Interviewer: The target is the antiterminator LoaP from Holdemania: MNWYVLFVRGGMEEKIRDFFLSQGLNAFIPKMKVVFRKQGISELVEKIMFPGYLFIESELEQAAMDEQIKELRMQKTGIVKLLKFDKEGTPALRSEEKDYLERLLGKNKVLEHSTGLIQGNQVIITEGPLQGFESQIVKIDRHKRRAVLELELCGQPTRVSVSLEIVQKID

The starting minibinder is: SSFEESDGESEEDGLSDEEEELIITFKRFIIALLEFIGELEAEGLSEENINAIAFIVQEMWYKVRNFEVELEENQ

Predicted starting complex, target first:
Amino acid sequence: MNWYVLFVRGGMEEKIRDFFLSQGLNAFIPKMKVVFRKQGISELVEKIMFPGYLFIESELEQAAMDEQIKELRMQKTGIVKLLKFDKEGTPALRSEEKDYLERLLGKNKVLEHSTGLIQGNQVIITEGPLQGFESQIVKIDRHKRRAVLELELCGQPTRVSVSLEIVQKID
Amino acid sequence: SSFEESDGESEEDGLSDEEEELIITFKRFIIALLEFIGELEAEGLSEENINAIAFIVQEMWYKVRNFEVELEENQ
Repeated sequence: MNWYVLFVRGGMEEKIRDFFLSQGLNAFIPKMKVVFRKQGISELVEKIMFPGYLFIESELEQAAMDEQIKELRMQKTGIVKLLKFDKEGTPALRSEEKDYLERLLGKNKVLEHSTGLIQGNQVIITEGPLQGFESQIVKIDRHKRRAVLELELCGQPTRVSVSLEIVQKID
Repeated sequence: SSFEESDGESEEDGLSDEEEELIITFKRFIIALLEFIGELEAEGLSEENINAIAFIVQEMWYKVRNFEVELEENQ
């Protein structure tokens, strides 16, 4: 099964996913649970992990997928472009990228909340899907319960603000 | 640990209205540019050149997304 990344107009991710499903294409939207603070209240909300991106899992090879997207763009507004790795049109998502995204998202395609601690200058993830991704954490904000995760996506360094609660800091 | 974050300088998450409007405007411009490039493909221009231009605009999109994350996390 190949994974493709489709650039769509923001705010239309769900509608376009539903359209693709109606056409027999397995489209999904990676989401994440994050702590969101507003007006003195903190709550766990579900956000789109990569706004403007729709993922497609398919047996189709690149040329067939390109043709499929050209046809579907004529039928549905908001489909912008199938992403590519380079200007030569190499498939955008490498198998390595698919593999670690599958580990982060699980079967439900949702990145769950993680918890950890800081020991010296190192972060240690004690619970949650960020276990094994400590070296990709480039920033931690304990007050916001957020971390910035930097991953390669479509061959590009891509930053995502994810949920991480640091429950203890040890020297 | 810091348990008094609610009293800190950043009590709320998210961009200011001005920051959000700037990001949305820039994203709309990039989308319009990609849609215009799609029209050029329909007019039968060279596929190789259209793909190269489209990839440049795709790279601009990546940079805007990363900038948005930086804005949100620097509050």

Every structure and binding effect here is computed rather than measured.

Do S2D, A52W and F55R compromise binding relative to the start?

Designer: No, predicted binding is about level, so the start remains the working design. In the binder's second helix, Phe55 lies against target Phe85, Asp86 and Lys87. Arg55 keeps only Phe85 but hydrogen-bonds to the target's Cys154 backbone, while binder Trp52 covers Lys87, perhaps compensating.

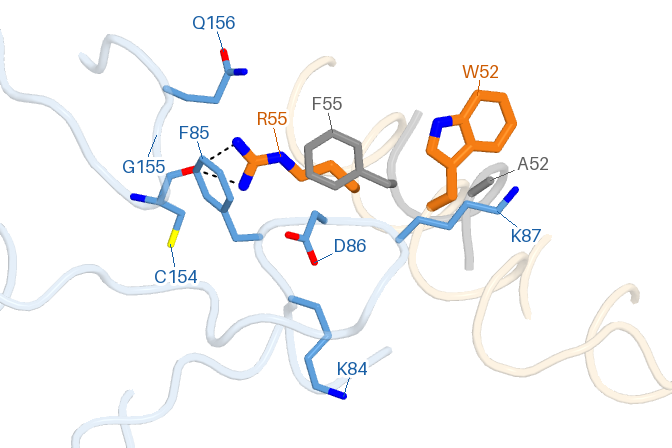
F55R and A52W near target Phe85, Lys87 and Cys154, with old side chains gray, new ones orange and target residues blue. Dashes in these pictures mark polar contacts in a single prediction; the text counts only contacts that most of the models share.

Interviewer: How does the D13E, F55N, E73D mutant compare in affinity?

Designer: It is predicted to fall short. Binder Asp13 and Glu73 originally form salt bridges with target Arg37 and Arg146, respectively. Both charges survive, so side-chain length may matter, but the mutant cannot be placed reliably enough to tell.

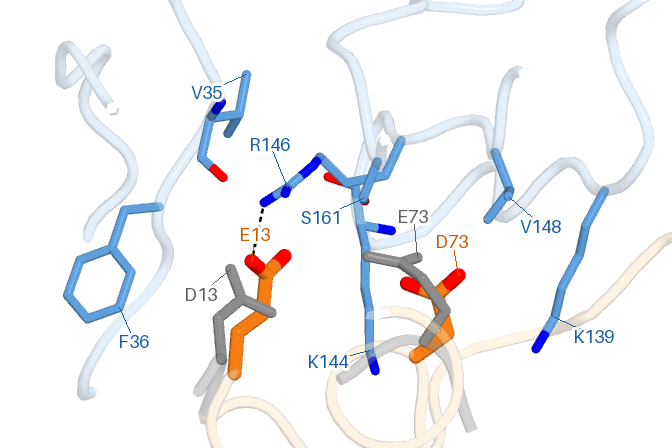
E73D and D13E with target Phe36, Lys139 and Arg146.

Interviewer: Do E11K, E12P and F55S leave binding unchanged?

Designer: No, predicted binding goes down. The binder's loop loses hydrogen bonds to target Arg37 and Gln39, possibly because proline restricts its shape. The small Ser55 also only grazes the target patch that phenylalanine covers.

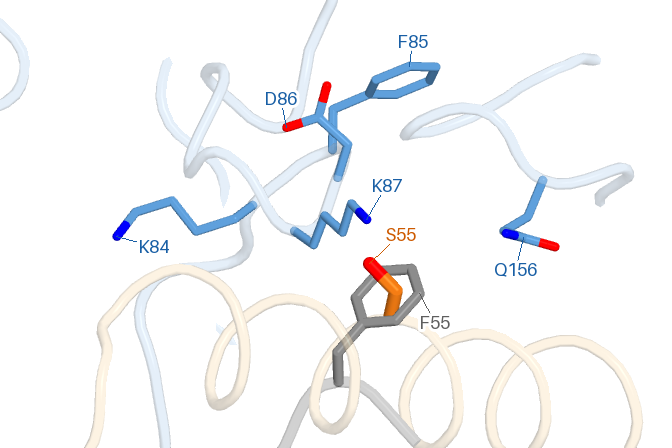
F55S beside target Phe85, Asp86 and Lys87.

Interviewer: Is binding lower or higher after E12N, Y62F and E73M?

Designer: Higher, as modelled, and this becomes the working design. Binder Phe62 keeps tyrosine's contacts with target Tyr53 and Gln156 and adds Leu83, Leu153 and Cys154, a greasy patch that may prefer a ring without a hydroxyl. Binder Met73 gives up glutamate's polar bonds but rests against target Lys139, Arg146 and Val148. Binder Asn12 preserves the old contacts.

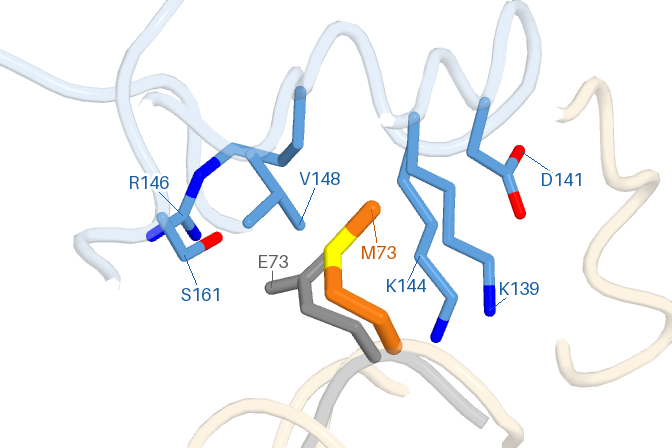
E73M among target Lys139, Arg146 and Val148.

Interviewer: Can you tell me whether W61G with R65Q improves or worsens binding?

Designer: The pair improves predicted binding and is carried forward. Binder Gly61 gives up tryptophan's packing against target Phe7 and Tyr53, and Gln65 only brushes target Phe50 and Pro51, which arginine engages. However, the binder's first helix gains contacts with target Phe7, Val80 and Lys81, so shedding bulk may let it settle closer.

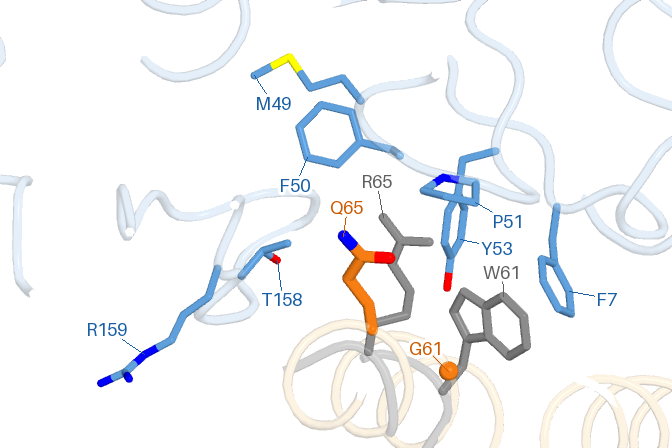
R65Q and W61G near target Phe7, Phe50 and Tyr53.

Interviewer: With S2E, G8S and N12E, is binding tightened or loosened?

Designer: Seemingly neither, by prediction, so the working design stands. Binder Ser8 keeps glycine's backbone hydrogen bond to target Asp141 and adds contact with His143 and Lys144, without evident benefit. Binder Glu12 touches the same residues as asparagine.

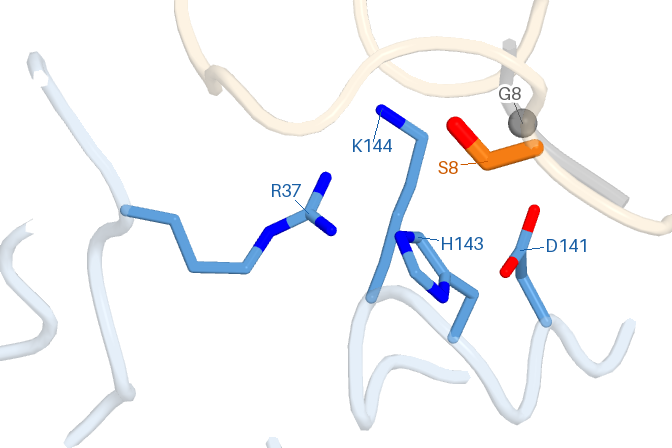
G8S beside target Asp141, His143 and Lys144.

Interviewer: Do E4K, Q58T and F62R compromise binding?

Designer: Yes, they are predicted to. Binder Arg62 makes hydrogen bonds but loses phenylalanine's packing against target Leu83 and Leu153. Binder Thr58 drops glutamine's bond to the target's Lys84 backbone, and binder Lys4 stops touching target Lys139, perhaps through charge repulsion.

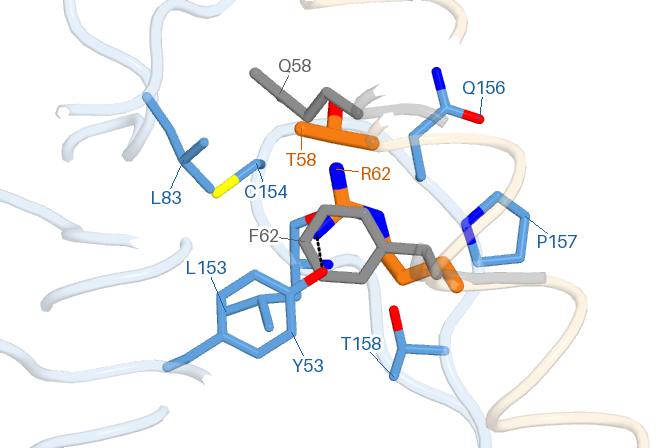
F62R and Q58T near target Tyr53, Leu83 and Leu153.

Interviewer: How does the F3Q, S6D, M73L mutant compare with the working design?

Designer: Its computed affinity falls short. Binder Phe3 sits against target Ile118, Val123 and Ile140, next to a short binder strand paired with target Val138 and Ile140. Gln3 and Asp6 make no lasting contact and the pairing breaks, suggesting a lost anchor. Binder Leu73 also touches less than methionine.

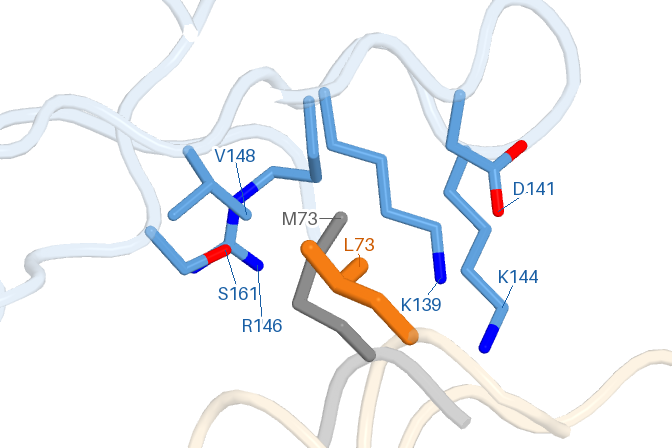
M73L near target Lys139, Arg146 and Val148.

Interviewer: Do D13E, A52W and E72T leave binding unchanged?

Designer: No, modelled binding drops. Binder Asp13 holds target Arg37 through hydrogen bonds and a salt bridge, whereas Glu13, one carbon longer, loses hold, and neighboring loop bonds disappear. Binder Thr72 also trades glutamate's salt bridge with target Lys47 for a backbone bond to Lys144.

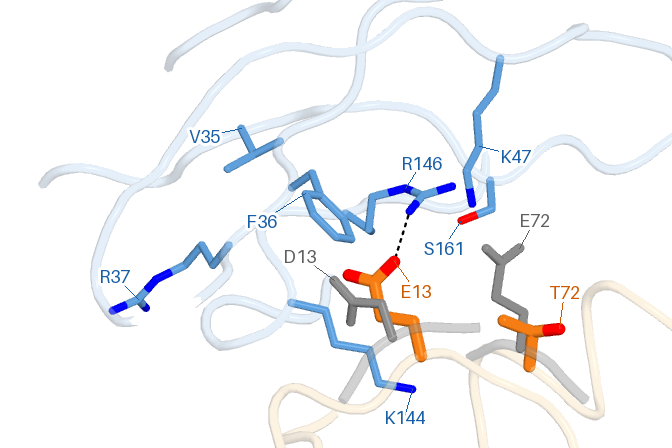
D13E and E72T with target Arg37, Lys47 and Lys144.

Interviewer: Is binding lower or higher after K27L, G61F and Q75E?

Designer: Much lower, in the prediction. Binder Phe61 reaches target Phe7 and Tyr53, but binder Ile30 and Ile31 lose Phe7, suggesting that a ring here competes with the first helix. Binder Leu27 also loses lysine's faint contact with target Pro51, so the cause is not isolated.

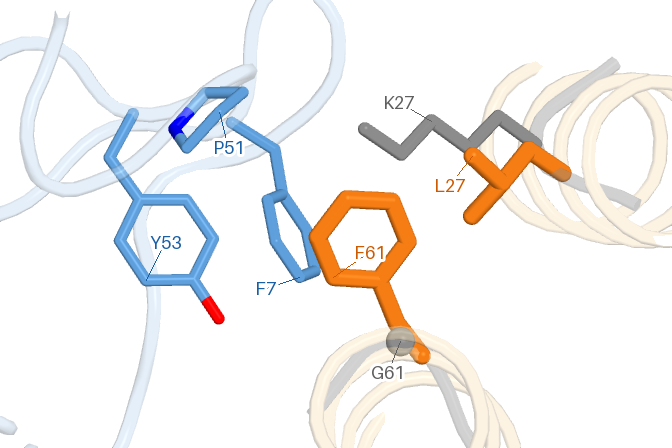
G61F and K27L near target Phe7, Pro51 and Tyr53.

Interviewer: Do S1N, S6F and D13E improve or worsen binding?

Designer: They worsen predicted binding. Binder Phe6 loses serine's hydrogen bonds to target Ile140 and Asp141, and binder Glu13 again lets go of target Arg37. Either loss could contribute.

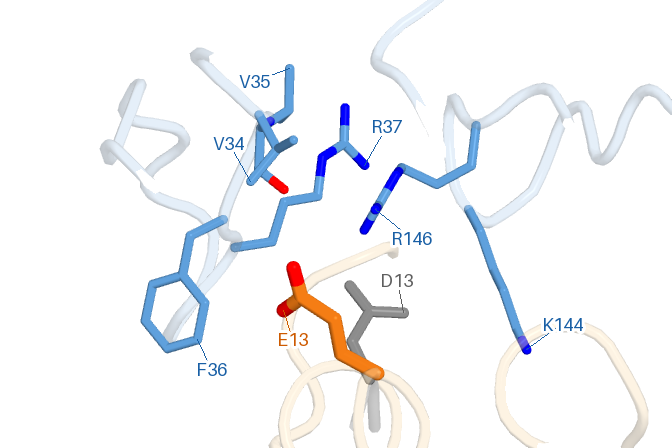
D13E with target Phe36, Arg37 and Arg146.

Interviewer: With S6T, K27R and G38N, is binding tightened or loosened?

Designer: Tightened, by the look of the prediction, and these substitutions join the working design. Where glycine has no stable contact, Asn38 in the binder's first helix meets target Arg73 and hydrogen-bonds to Lys81 and the Val80 backbone. Binder Thr6, a good strand former, keeps serine's bonds and adds packing against target Lys139, while binder Arg27 leans on target Pro51. Any of them could be helping.

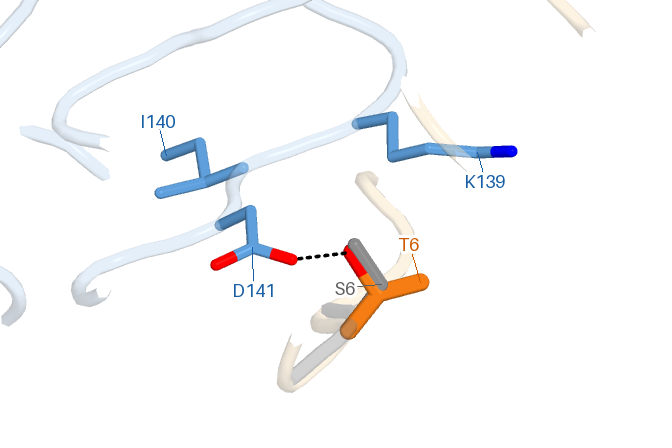
S6T beside target Lys139, Ile140 and Asp141.

Interviewer: Do L34Y, F55V and F62S compromise binding?

Designer: No, the mutant is predicted to match the working design, which stays. Binder Val55 and Ser62 shed much of the phenylalanines' packing, but Tyr34 extends leucine's reach from target Phe7 and Val80 to Lys81 and Leu83, possibly offsetting that.

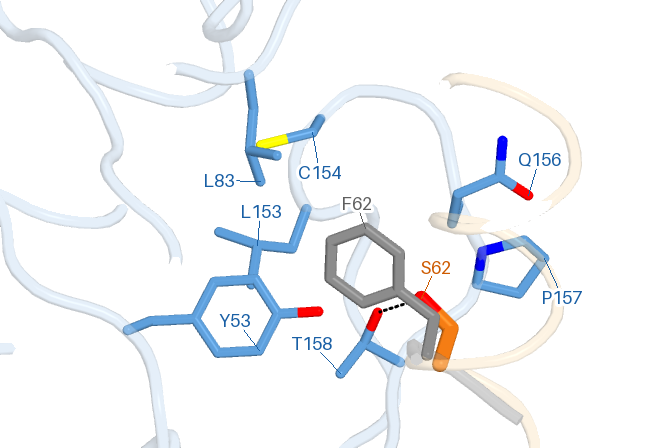
F62S near target Leu83, Leu153 and Gln156.

Interviewer: How does the N12D, I30V, N38T mutant compare in affinity?

Designer: It is expected to fall short. Binder Thr38 loses asparagine's hydrogen bonds to target Val80 and Lys81. That seems the likeliest cause, since binder Asp12 and Val30 gain packing against target Lys38 and Phe7, respectively.

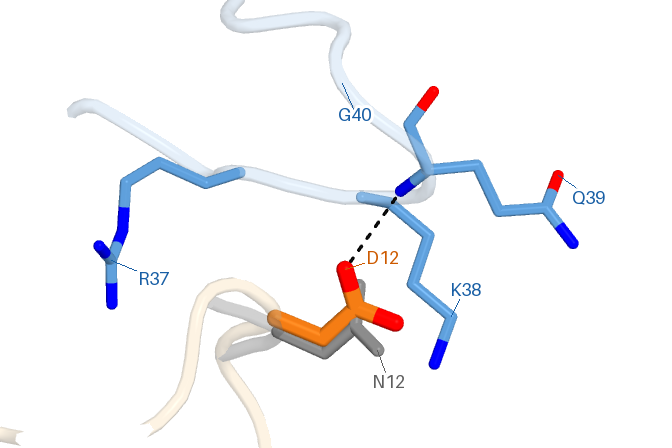
N12D beside target Lys38 and Gln39.

Interviewer: Do T6E and I37E leave binding unchanged?

Designer: No, computed binding goes down. Binder Glu6 swaps threonine's hydrogen bond to target Asp141 for a salt bridge with Lys139, and binder Glu37 rests against target Lys81. Putting an acid beside Asp141 may be costly, but the contacts give no clear explanation.

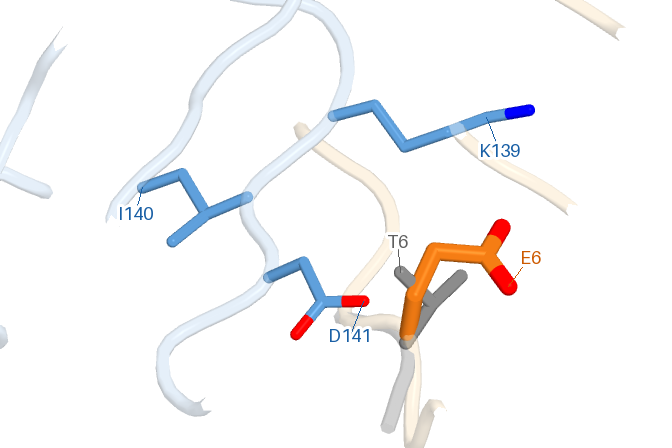
T6E beside target Lys139, Ile140 and Asp141.

Interviewer: Which design is best overall?

Designer: The one carrying S6T, E12N, K27R, G38N, W61G, Y62F, R65Q and E73M. It is predicted to bind far better than the start, with a confidently modelled interface.

Its sequence is: SSFEETDGESENDGLSDEEEELIITFRRFIIALLEFINELEAEGLSEENINAIAFIVQEMGFKVQNFEVELEMNQ

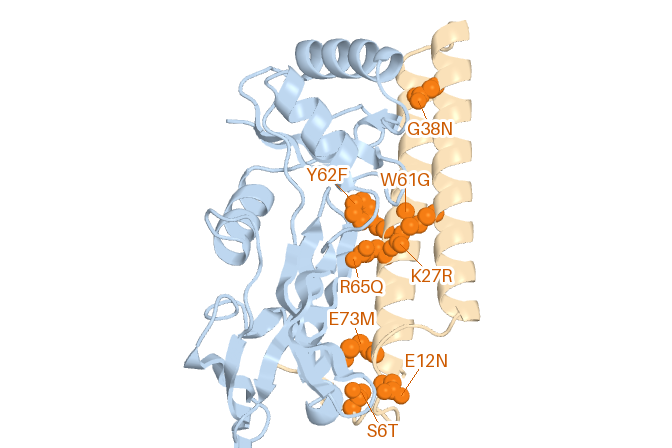
The final complex, with the target pale blue, the binder pale orange and side chains that differ from the start as orange spheres.

Interviewer: What does this target want from a binder?

Designer: The substitutions come in groups, so individual preferences are inferences. Near the binder's N-terminus, the predictions favor hydrophobic Phe3 and a strand paired with target Val138 and Ile140, with a small hydroxyl side chain at binder position 6. In the following loop they favor the short acid Asp13 against target Arg37.

Along the binder's helices, they favor Asn38 hydrogen-bonding to target Val80 and Lys81, and Gly61 with Gln65, apparently leaving room for the first helix. They also favor nonpolar Phe62 and Met73 against target Leu153 and Val148, respectively, although the binder's rings at 55 and 62 appear dispensable alongside Tyr34.

The binder changes to avoid, going by the mutants with weaker predicted binding, are a polar residue at 3, an acid or ring at 6, proline at 12, glutamate at 13, threonine at 38, a ring at 61 and arginine at 62.